# Shaping a minibinder against a DjlA domain protein

The surface that the binder covered was mostly helical. At its centre lay a hydrophobic patch of aromatic and aliphatic side chains, and around it ran a rim rich in lysines and glutamates. It belonged to our target, a co-chaperone DjlA N-terminal domain-containing protein from Candidatus Yanofskybacteria.

The target sequence: MENFRPVLIELFNVLGLSSPEKDRAFDIFKKYLAAELIKSLQGELPEDEQKWLAENIKSTDPTNPKVAEIKNKIAELFSENDLYDRSRIVFKKIVSNYVDFMSQGLEEEKVRKMKEIVSRV

The starting minibinder, 90 residues long: MRRRRRREEERERREEMLEAFLEMMEDINRRINKLERKIRRLRRELRRAEEEGDEERERRLAQKLYAAIVELGLLIMFRESIAESFAELQ

Co-folded model of the target and the binder:
Amino acid sequence: MENFRPVLIELFNVLGLSSPEKDRAFDIFKKYLAAELIKSLQGELPEDEQKWLAENIKSTDPTNPKVAEIKNKIAELFSENDLYDRSRIVFKKIVSNYVDFMSQGLEEEKVRKMKEIVSRV
Amino acid sequence: MRRRRRREEERERREEMLEAFLEMMEDINRRINKLERKIRRLRRELRRAEEEGDEERERRLAQKLYAAIVELGLLIMFRESIAESFAELQ
Repeated sequence: MENFRPVLIELFNVLGLSSPEKDRAFDIFKKYLAAELIKSLQGELPEDEQKWLAENIKSTDPTNPKVAEIKNKIAELFSENDLYDRSRIVFKKIVSNYVDFMSQGLEEEKVRKMKEIVSRV
Repeated sequence: MRRRRRREEERERREEMLEAFLEMMEDINRRINKLERKIRRLRRELRRAEEEGDEERERRLAQKLYAAIVELGLLIMFRESIAESFAELQ
């Protein structure tokens, strides 16, 4: 997630969000990305980890020790490069879909800028 | 016997996942409802500021409204993602 923070900041700047508004949007997006990444990994996890994840997925609070434990378990099972590649694919999909979803309500110049930013991911 | 235990464990895991998705869905819906109410209020306030000719207040409200719509779009897409996961488990 930290690897994509600069991209999100660029997108939110195009949208003209203030710092507090960016923080709220970023928080939502972090949870969205995490959920989509877990969904993409779910069938590849060992049975015990799938059960553990089901018990712990309810917590979306980043300060919850269970969230940190989930992250650590995933890091044990997948290499850093593998997780980065998977996260990049998921991130690009989510952001592309979001730009398309929001495009009807945005000026063409903003849409063009956001699509250019996404193309560089 | 071992097969029965595994099937029971798989059912329990599925039920735990369904419960988790339902709780996430309820939280997302609460956030969406709150934000929709905020958006309706901001639209009324923006219209009033326009009618009164208060350009500074109009600009401020328009930005708040825009930011709320951005946040709502993210929540709607998040909700759709959770709903897809929920449907797959059923």

The binder's second helix lay across the patch, while its first ran mainly along the rim. Every structure here was predicted, and every verdict on binding was computed from those models rather than measured.

## Trial 1: Glu19→Ile and Leu74→Ser

Together, Glu19→Ile and Leu74→Ser were predicted to weaken binding greatly. In the parent sequence, meaning the best design so far, binder Glu19 formed a salt bridge with target Lys58, and Leu74 rested on target Ala25 and Tyr98. The variant could not be placed reliably on the target. A small polar serine probably suited the patch poorly, though the pairing left the blame unassigned.

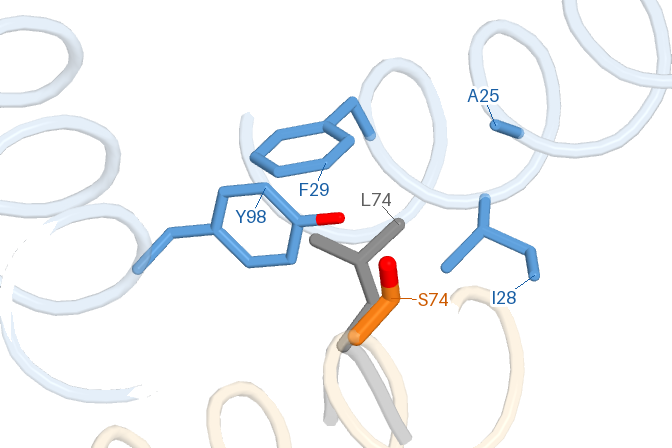
Leu74→Ser, with the old side chain in gray, the new one in orange, and target Ala25, Ile28, Phe29 and Tyr98 in blue. Only one of the repeated predictions is pictured each time, with dashes for its possible hydrogen bonds; the discussion ignores those that don't recur across predictions.

## Trial 2: Glu19→Pro and Met77→Ala

Glu19→Pro with Met77→Ala came out behind in the prediction. Binder Met77 had lain against target Tyr32, Asn97, Tyr98 and Phe101, and the variant gave no trustworthy arrangement to compare. Alanine may have left a hollow, while proline may have disturbed the first helix as well as removing the bridge to target Lys58.

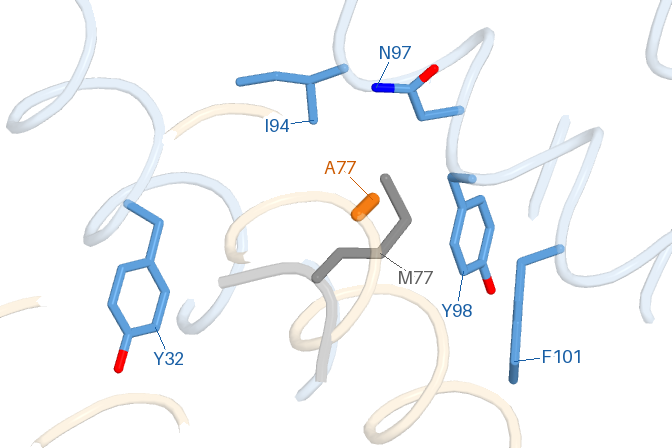
Met77→Ala beside target Tyr32, Asn97, Tyr98 and Phe101.

## Trial 3: Glu16→Gln and Glu23→Lys

The swaps Glu16→Gln and Glu23→Lys left predicted binding about the same. Binder Glu16 had sat near the like charge of target Glu55, and Glu23 had leaned on target Lys58. Both replacements only grazed the rim, so any relief from repulsion brought no net gain.

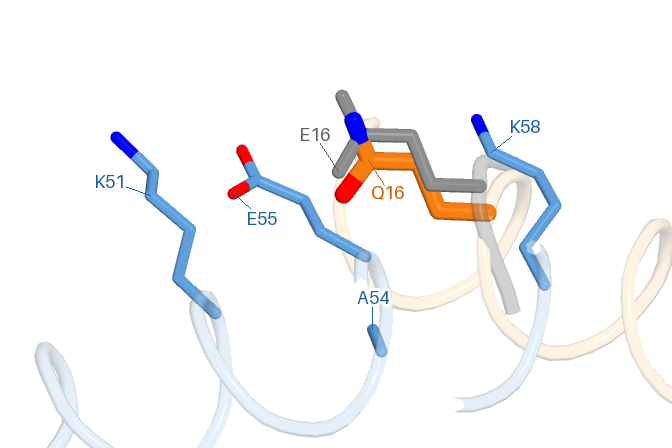
Glu16→Gln near target Lys51, Ala54, Glu55 and Lys58.

## Trial 4: Glu16→Asp and Met77→Tyr

Combining Glu16→Asp with Met77→Tyr was predicted to destabilize the complex severely. The binder's placement became too uncertain to read new contacts. Aspartate retained the old negative charge, so the likelier problem was a rigid tyrosine crowding the target aromatics around binder position 77, although neither swap was tested alone.

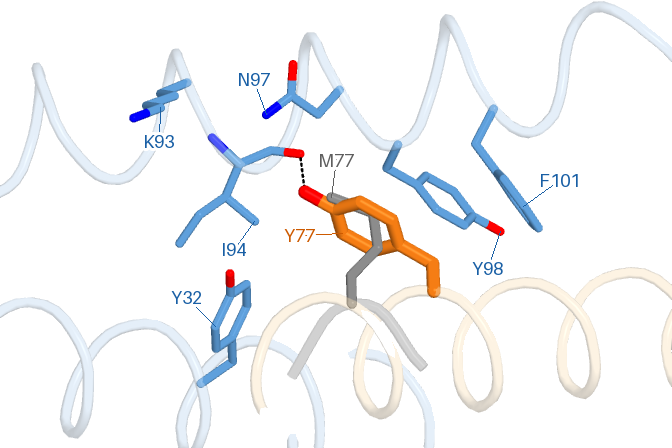
Met77→Tyr with target Tyr32, Asn97, Tyr98 and Phe101.

## Trial 5: Glu16→Lys

Glu16→Lys made little difference to the prediction. The binder's new lysine turned repulsion from target Glu55 into a salt bridge, but the bridge between binder Glu19 and target Lys58 disappeared. One pair may simply have replaced another, and the starting design remained the parent sequence.

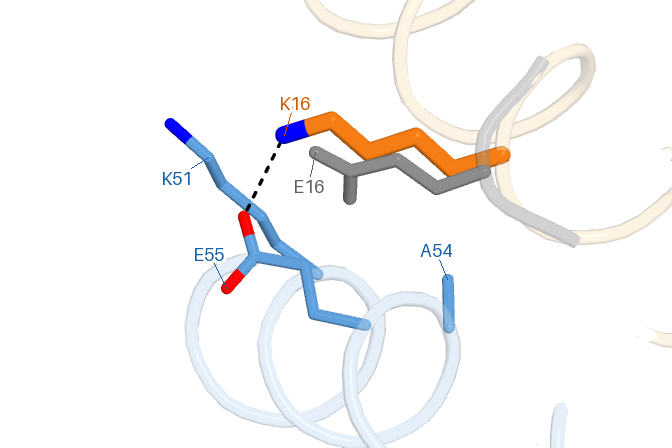
Glu16→Lys alongside target Lys51, Ala54 and Glu55.

## Trial 6: Phe78→Tyr

Phe78→Tyr was predicted to strengthen binding, and it entered the parent sequence. Both rings lay against target Lys31 and Tyr32, where a hydroxyl plausibly suited the partly polar surroundings.

The contacts changed elsewhere. Binder Arg13 gained a salt bridge to target Glu55, and binder Leu74 reached target Ile28. Meanwhile, the binder lost its Glu19 bridge, its Ile76 contact with target Phe101, and a backbone hydrogen bond between Met77 and target Tyr32. No single contact clearly explained the gain.

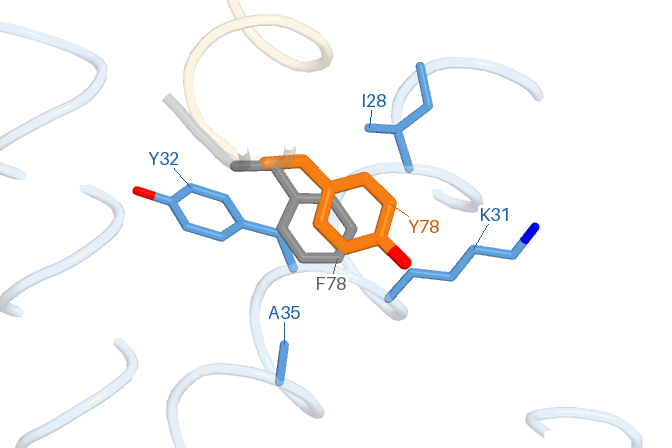
Phe78→Tyr with target Ile28, Lys31, Tyr32 and Ala35.

## Trial 7: Phe21→Leu

Phe21→Leu came out ahead in the prediction and was kept alongside Tyr78. Neither side chain made lasting contact with the target. However, binder Arg13 switched its bridge from target Glu55 to Glu47, binder Met17 picked up target Ile57, and binder Leu89 left target Ala54. The benefit was presumably indirect, perhaps through how the binder's helices settled together.

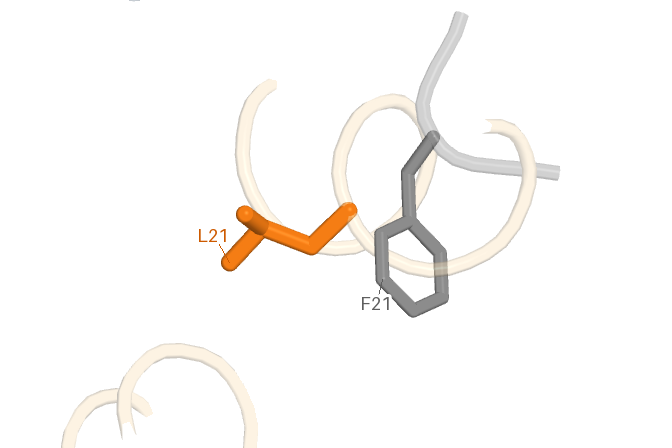
Phe21→Leu, with no target residue near enough to draw.

## Trial 8: Gly73→Phe

Gly73→Phe was predicted to diminish binding sharply. The binder's glycine had just skimmed target Tyr98, Phe101 and Met102. Phenylalanine pressed on the latter two, and binder Tyr66 also gained contact with Met102. Despite that added contact, the ring probably acted as a wedge where the helix needed to approach closely.

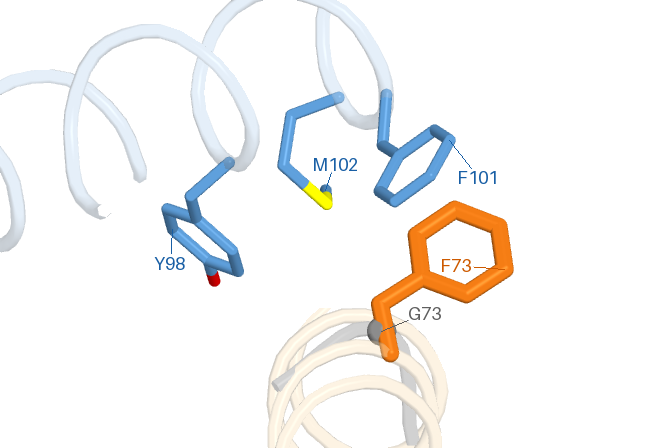
Gly73→Phe facing target Tyr98, Phe101 and Met102.

## Trial 9: Ile69→Arg

With Ile69→Arg, predicted binding held level. The binder's isoleucine had brushed target Met102, and arginine only brushed Met102 and Gly105. This position seemed peripheral enough to tolerate a charge.

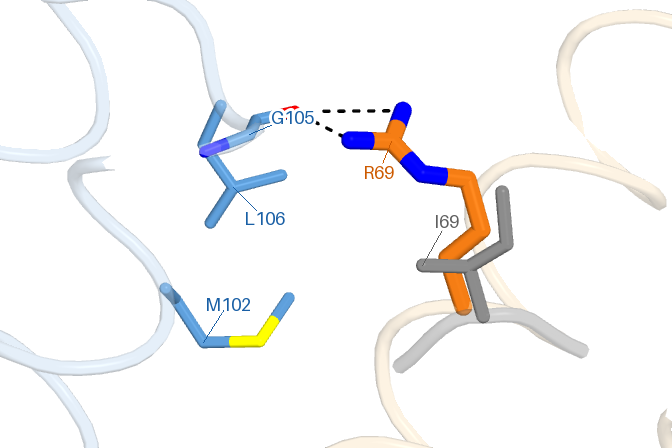
Ile69→Arg near target Met102, Gly105 and Leu106.

## Trial 10: Gln63→Lys

Gln63→Lys was essentially neutral in the prediction. Binder Gln63 had made hydrogen bonds to target Gly16 and Glu21 in the starting design, but it had no consistent partner in the current parent sequence. Lysine found none either.

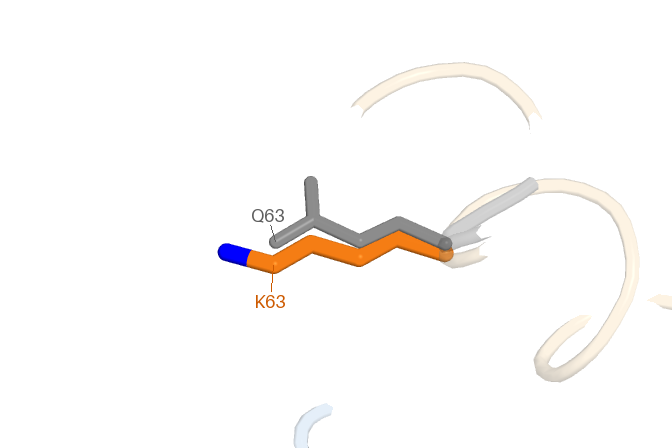
Gln63→Lys, with no target residue within drawing distance.

## Trial 11: Glu10→Arg

Glu10→Arg was predicted neither to strengthen nor to weaken binding appreciably. Binder Glu10 had faced the like charge of target Glu47, whereas arginine lay against it and formed a salt bridge. Water competes for exposed charges, which may explain why the pair was worth so little.

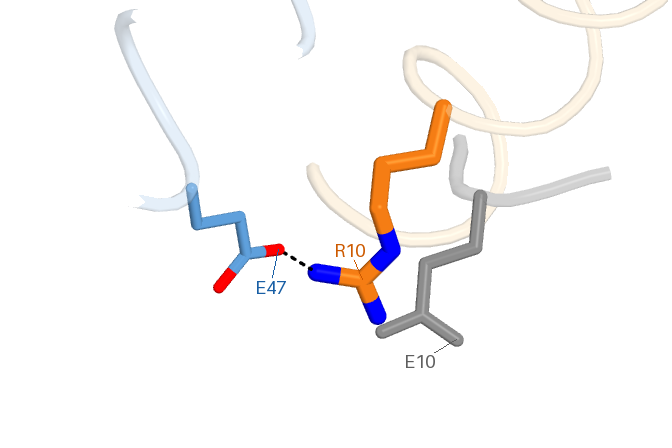
Glu10→Arg opposite target Glu47.

## Trial 12: Ile82→Tyr

Ile82→Tyr came out far behind in the prediction. The binder's isoleucine had scarcely reached target Ala35, while tyrosine pressed against it. Next door, binder Ser81 lost its packing against target Tyr32 and Glu36 and gained a backbone hydrogen bond with Lys39. First-helix contacts shifted too, suggesting that the larger ring had levered the binder out of position.

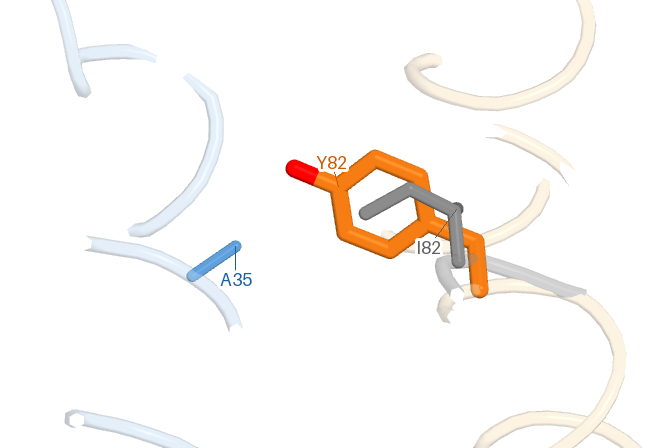
Ile82→Tyr beside target Ala35.

## Trial 13: Val70→Ala and Met77→Leu

Val70→Ala with Met77→Leu was predicted to stabilize the complex, and both joined the parent sequence. At binder position 70, alanine gave up valine's contacts with target Leu15, Leu17 and Met102 but kept the backbone hydrogen bond to Tyr98. Binder Leu77 retained target Tyr32, Asn97 and Tyr98 while releasing Phe101.

The more compact side chains may have let the helix seat more comfortably. Alanine and tyrosine at position 77 had both appeared in losing pairs, consistent with a preference for medium size, but neither swap here could be credited alone.

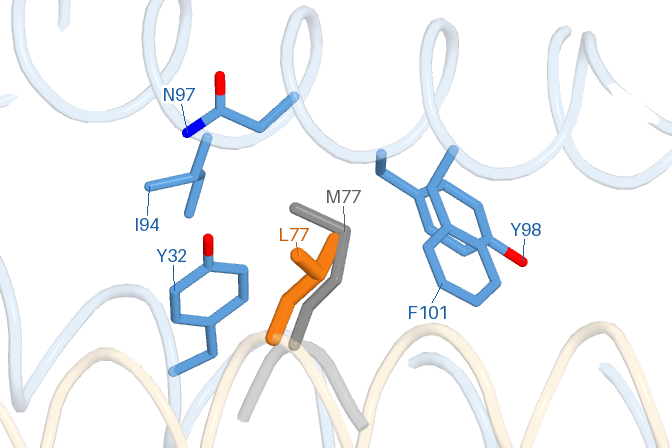
Met77→Leu among target Tyr32, Asn97, Tyr98 and Phe101.

## Trial 14: Ile69→Arg and Ser85→Leu

Ile69→Arg plus Ser85→Leu finished about even with the parent sequence in the prediction. Both binder positions had made only glancing contact. Arginine now hydrogen-bonded to the backbone of target Gln104 and Gly105, and leucine leaned on target Lys39. Binder Leu77 lost target Asn97, possibly offsetting these additions.

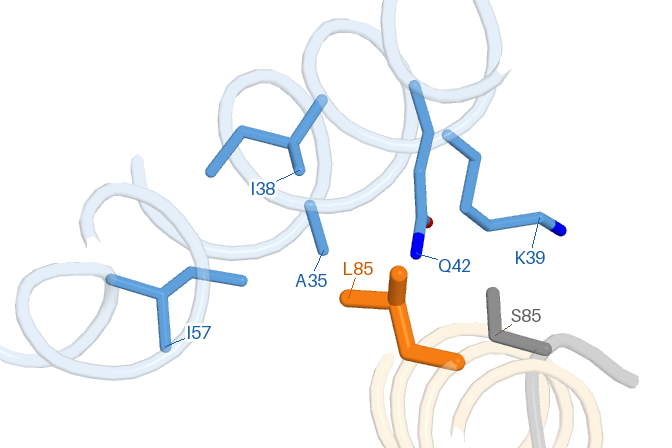
Ser85→Leu near target Ala35, Ile38, Lys39 and Gln42.

## Trial 15: Arg6→Tyr

Predicted binding hardly moved with Arg6→Tyr. The binder's arginine had lacked a regular partner, whereas tyrosine touched and hydrogen-bonded to target Glu47. Binder Glu10 also no longer sat near that glutamate. Again, better-looking chemistry on this stretch of rim went unrewarded.

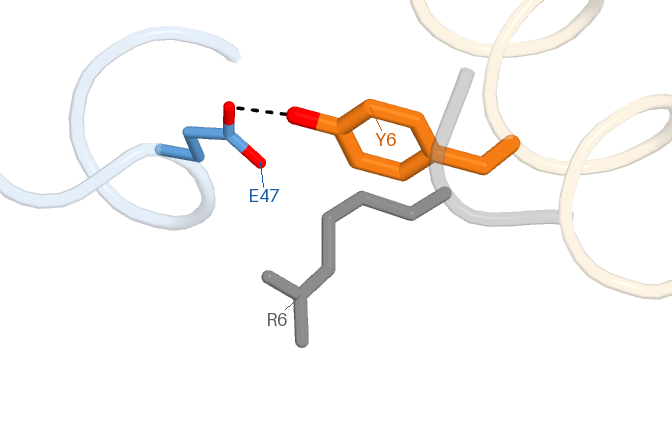
Arg6→Tyr next to target Glu47.

## Trial 16: Leu74→Thr

Leu74→Thr was predicted to weaken binding drastically. The binder's leucine had spanned target Ala25, Ile28, Phe29 and Tyr98, but threonine held only Ile28 and Phe29. This swap isolated the position and suggested, in keeping with the earlier serine, that a short polar side chain could not fill this hydrophobic site.

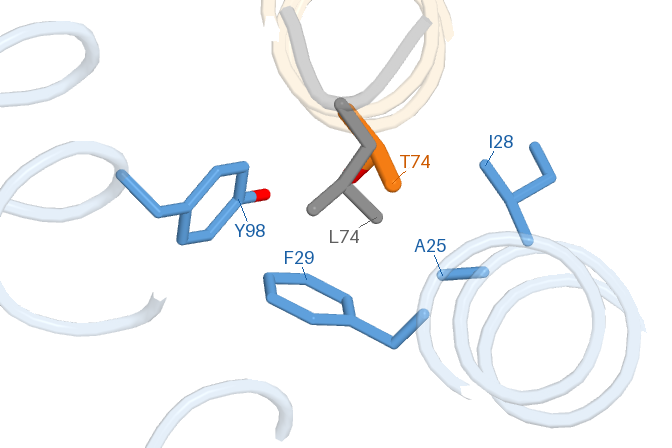
Leu74→Thr with target Ala25, Ile28, Phe29 and Tyr98.

## Trial 17: Arg31→Asp

Arg31→Asp left the prediction much as it was. Binder Arg31 had bridged to target Asp27 and rested on Ile28, but it also sat near the positive Lys31. Aspartate made no persistent contact, so the lost attraction and lost repulsion may have cancelled.

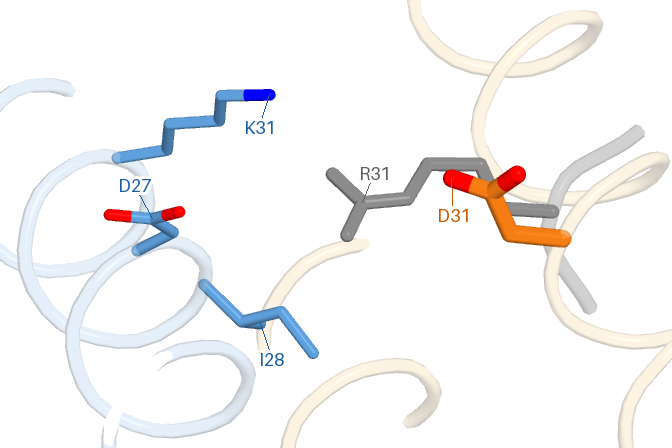
Arg31→Asp near target Asp27, Ile28 and Lys31.

## What this target wanted

The best design emerged from trial 13 and carried Phe21→Leu, Val70→Ala, Met77→Leu and Phe78→Tyr. It came out far ahead of the start in the prediction, with a confidently modelled interface.

Its sequence: MRRRRRREEERERREEMLEALLEMMEDINRRINKLERKIRRLRRELRRAEEEGDEERERRLAQKLYAAIAELGLLILYRESIAESFAELQ

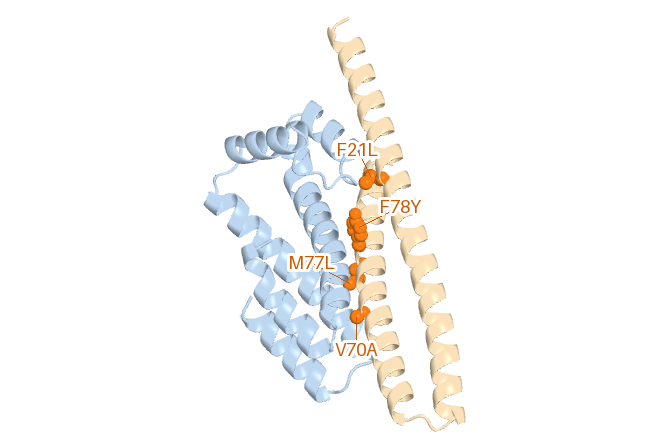
The final complex, with the target in pale blue, the binder in pale orange, and side chains that differ from the start as orange spheres.

The predictions favored a closely fitting second helix. Its clearest requirement was a hydrophobic side chain with leucine's reach at binder position 74, against target Ala25, Ile28, Phe29 and Tyr98. They also favored binder Ala70 and Leu77 as a pair, Tyr78 against target Lys31 and Tyr32, and Leu21 away from the interface. Salt bridges from binder Glu71 and Glu84 to target Arg24 and Lys39 flanked this core, though their worth was never tested.

The changes to avoid, in these models, were short polar residues at binder position 74 and bulky rings at 73, 82 and probably 77. Extra salt bridges and hydrogen bonds at the rim made little difference, and predicted binding seemed to depend more on the fit at the centre than on adding contacts.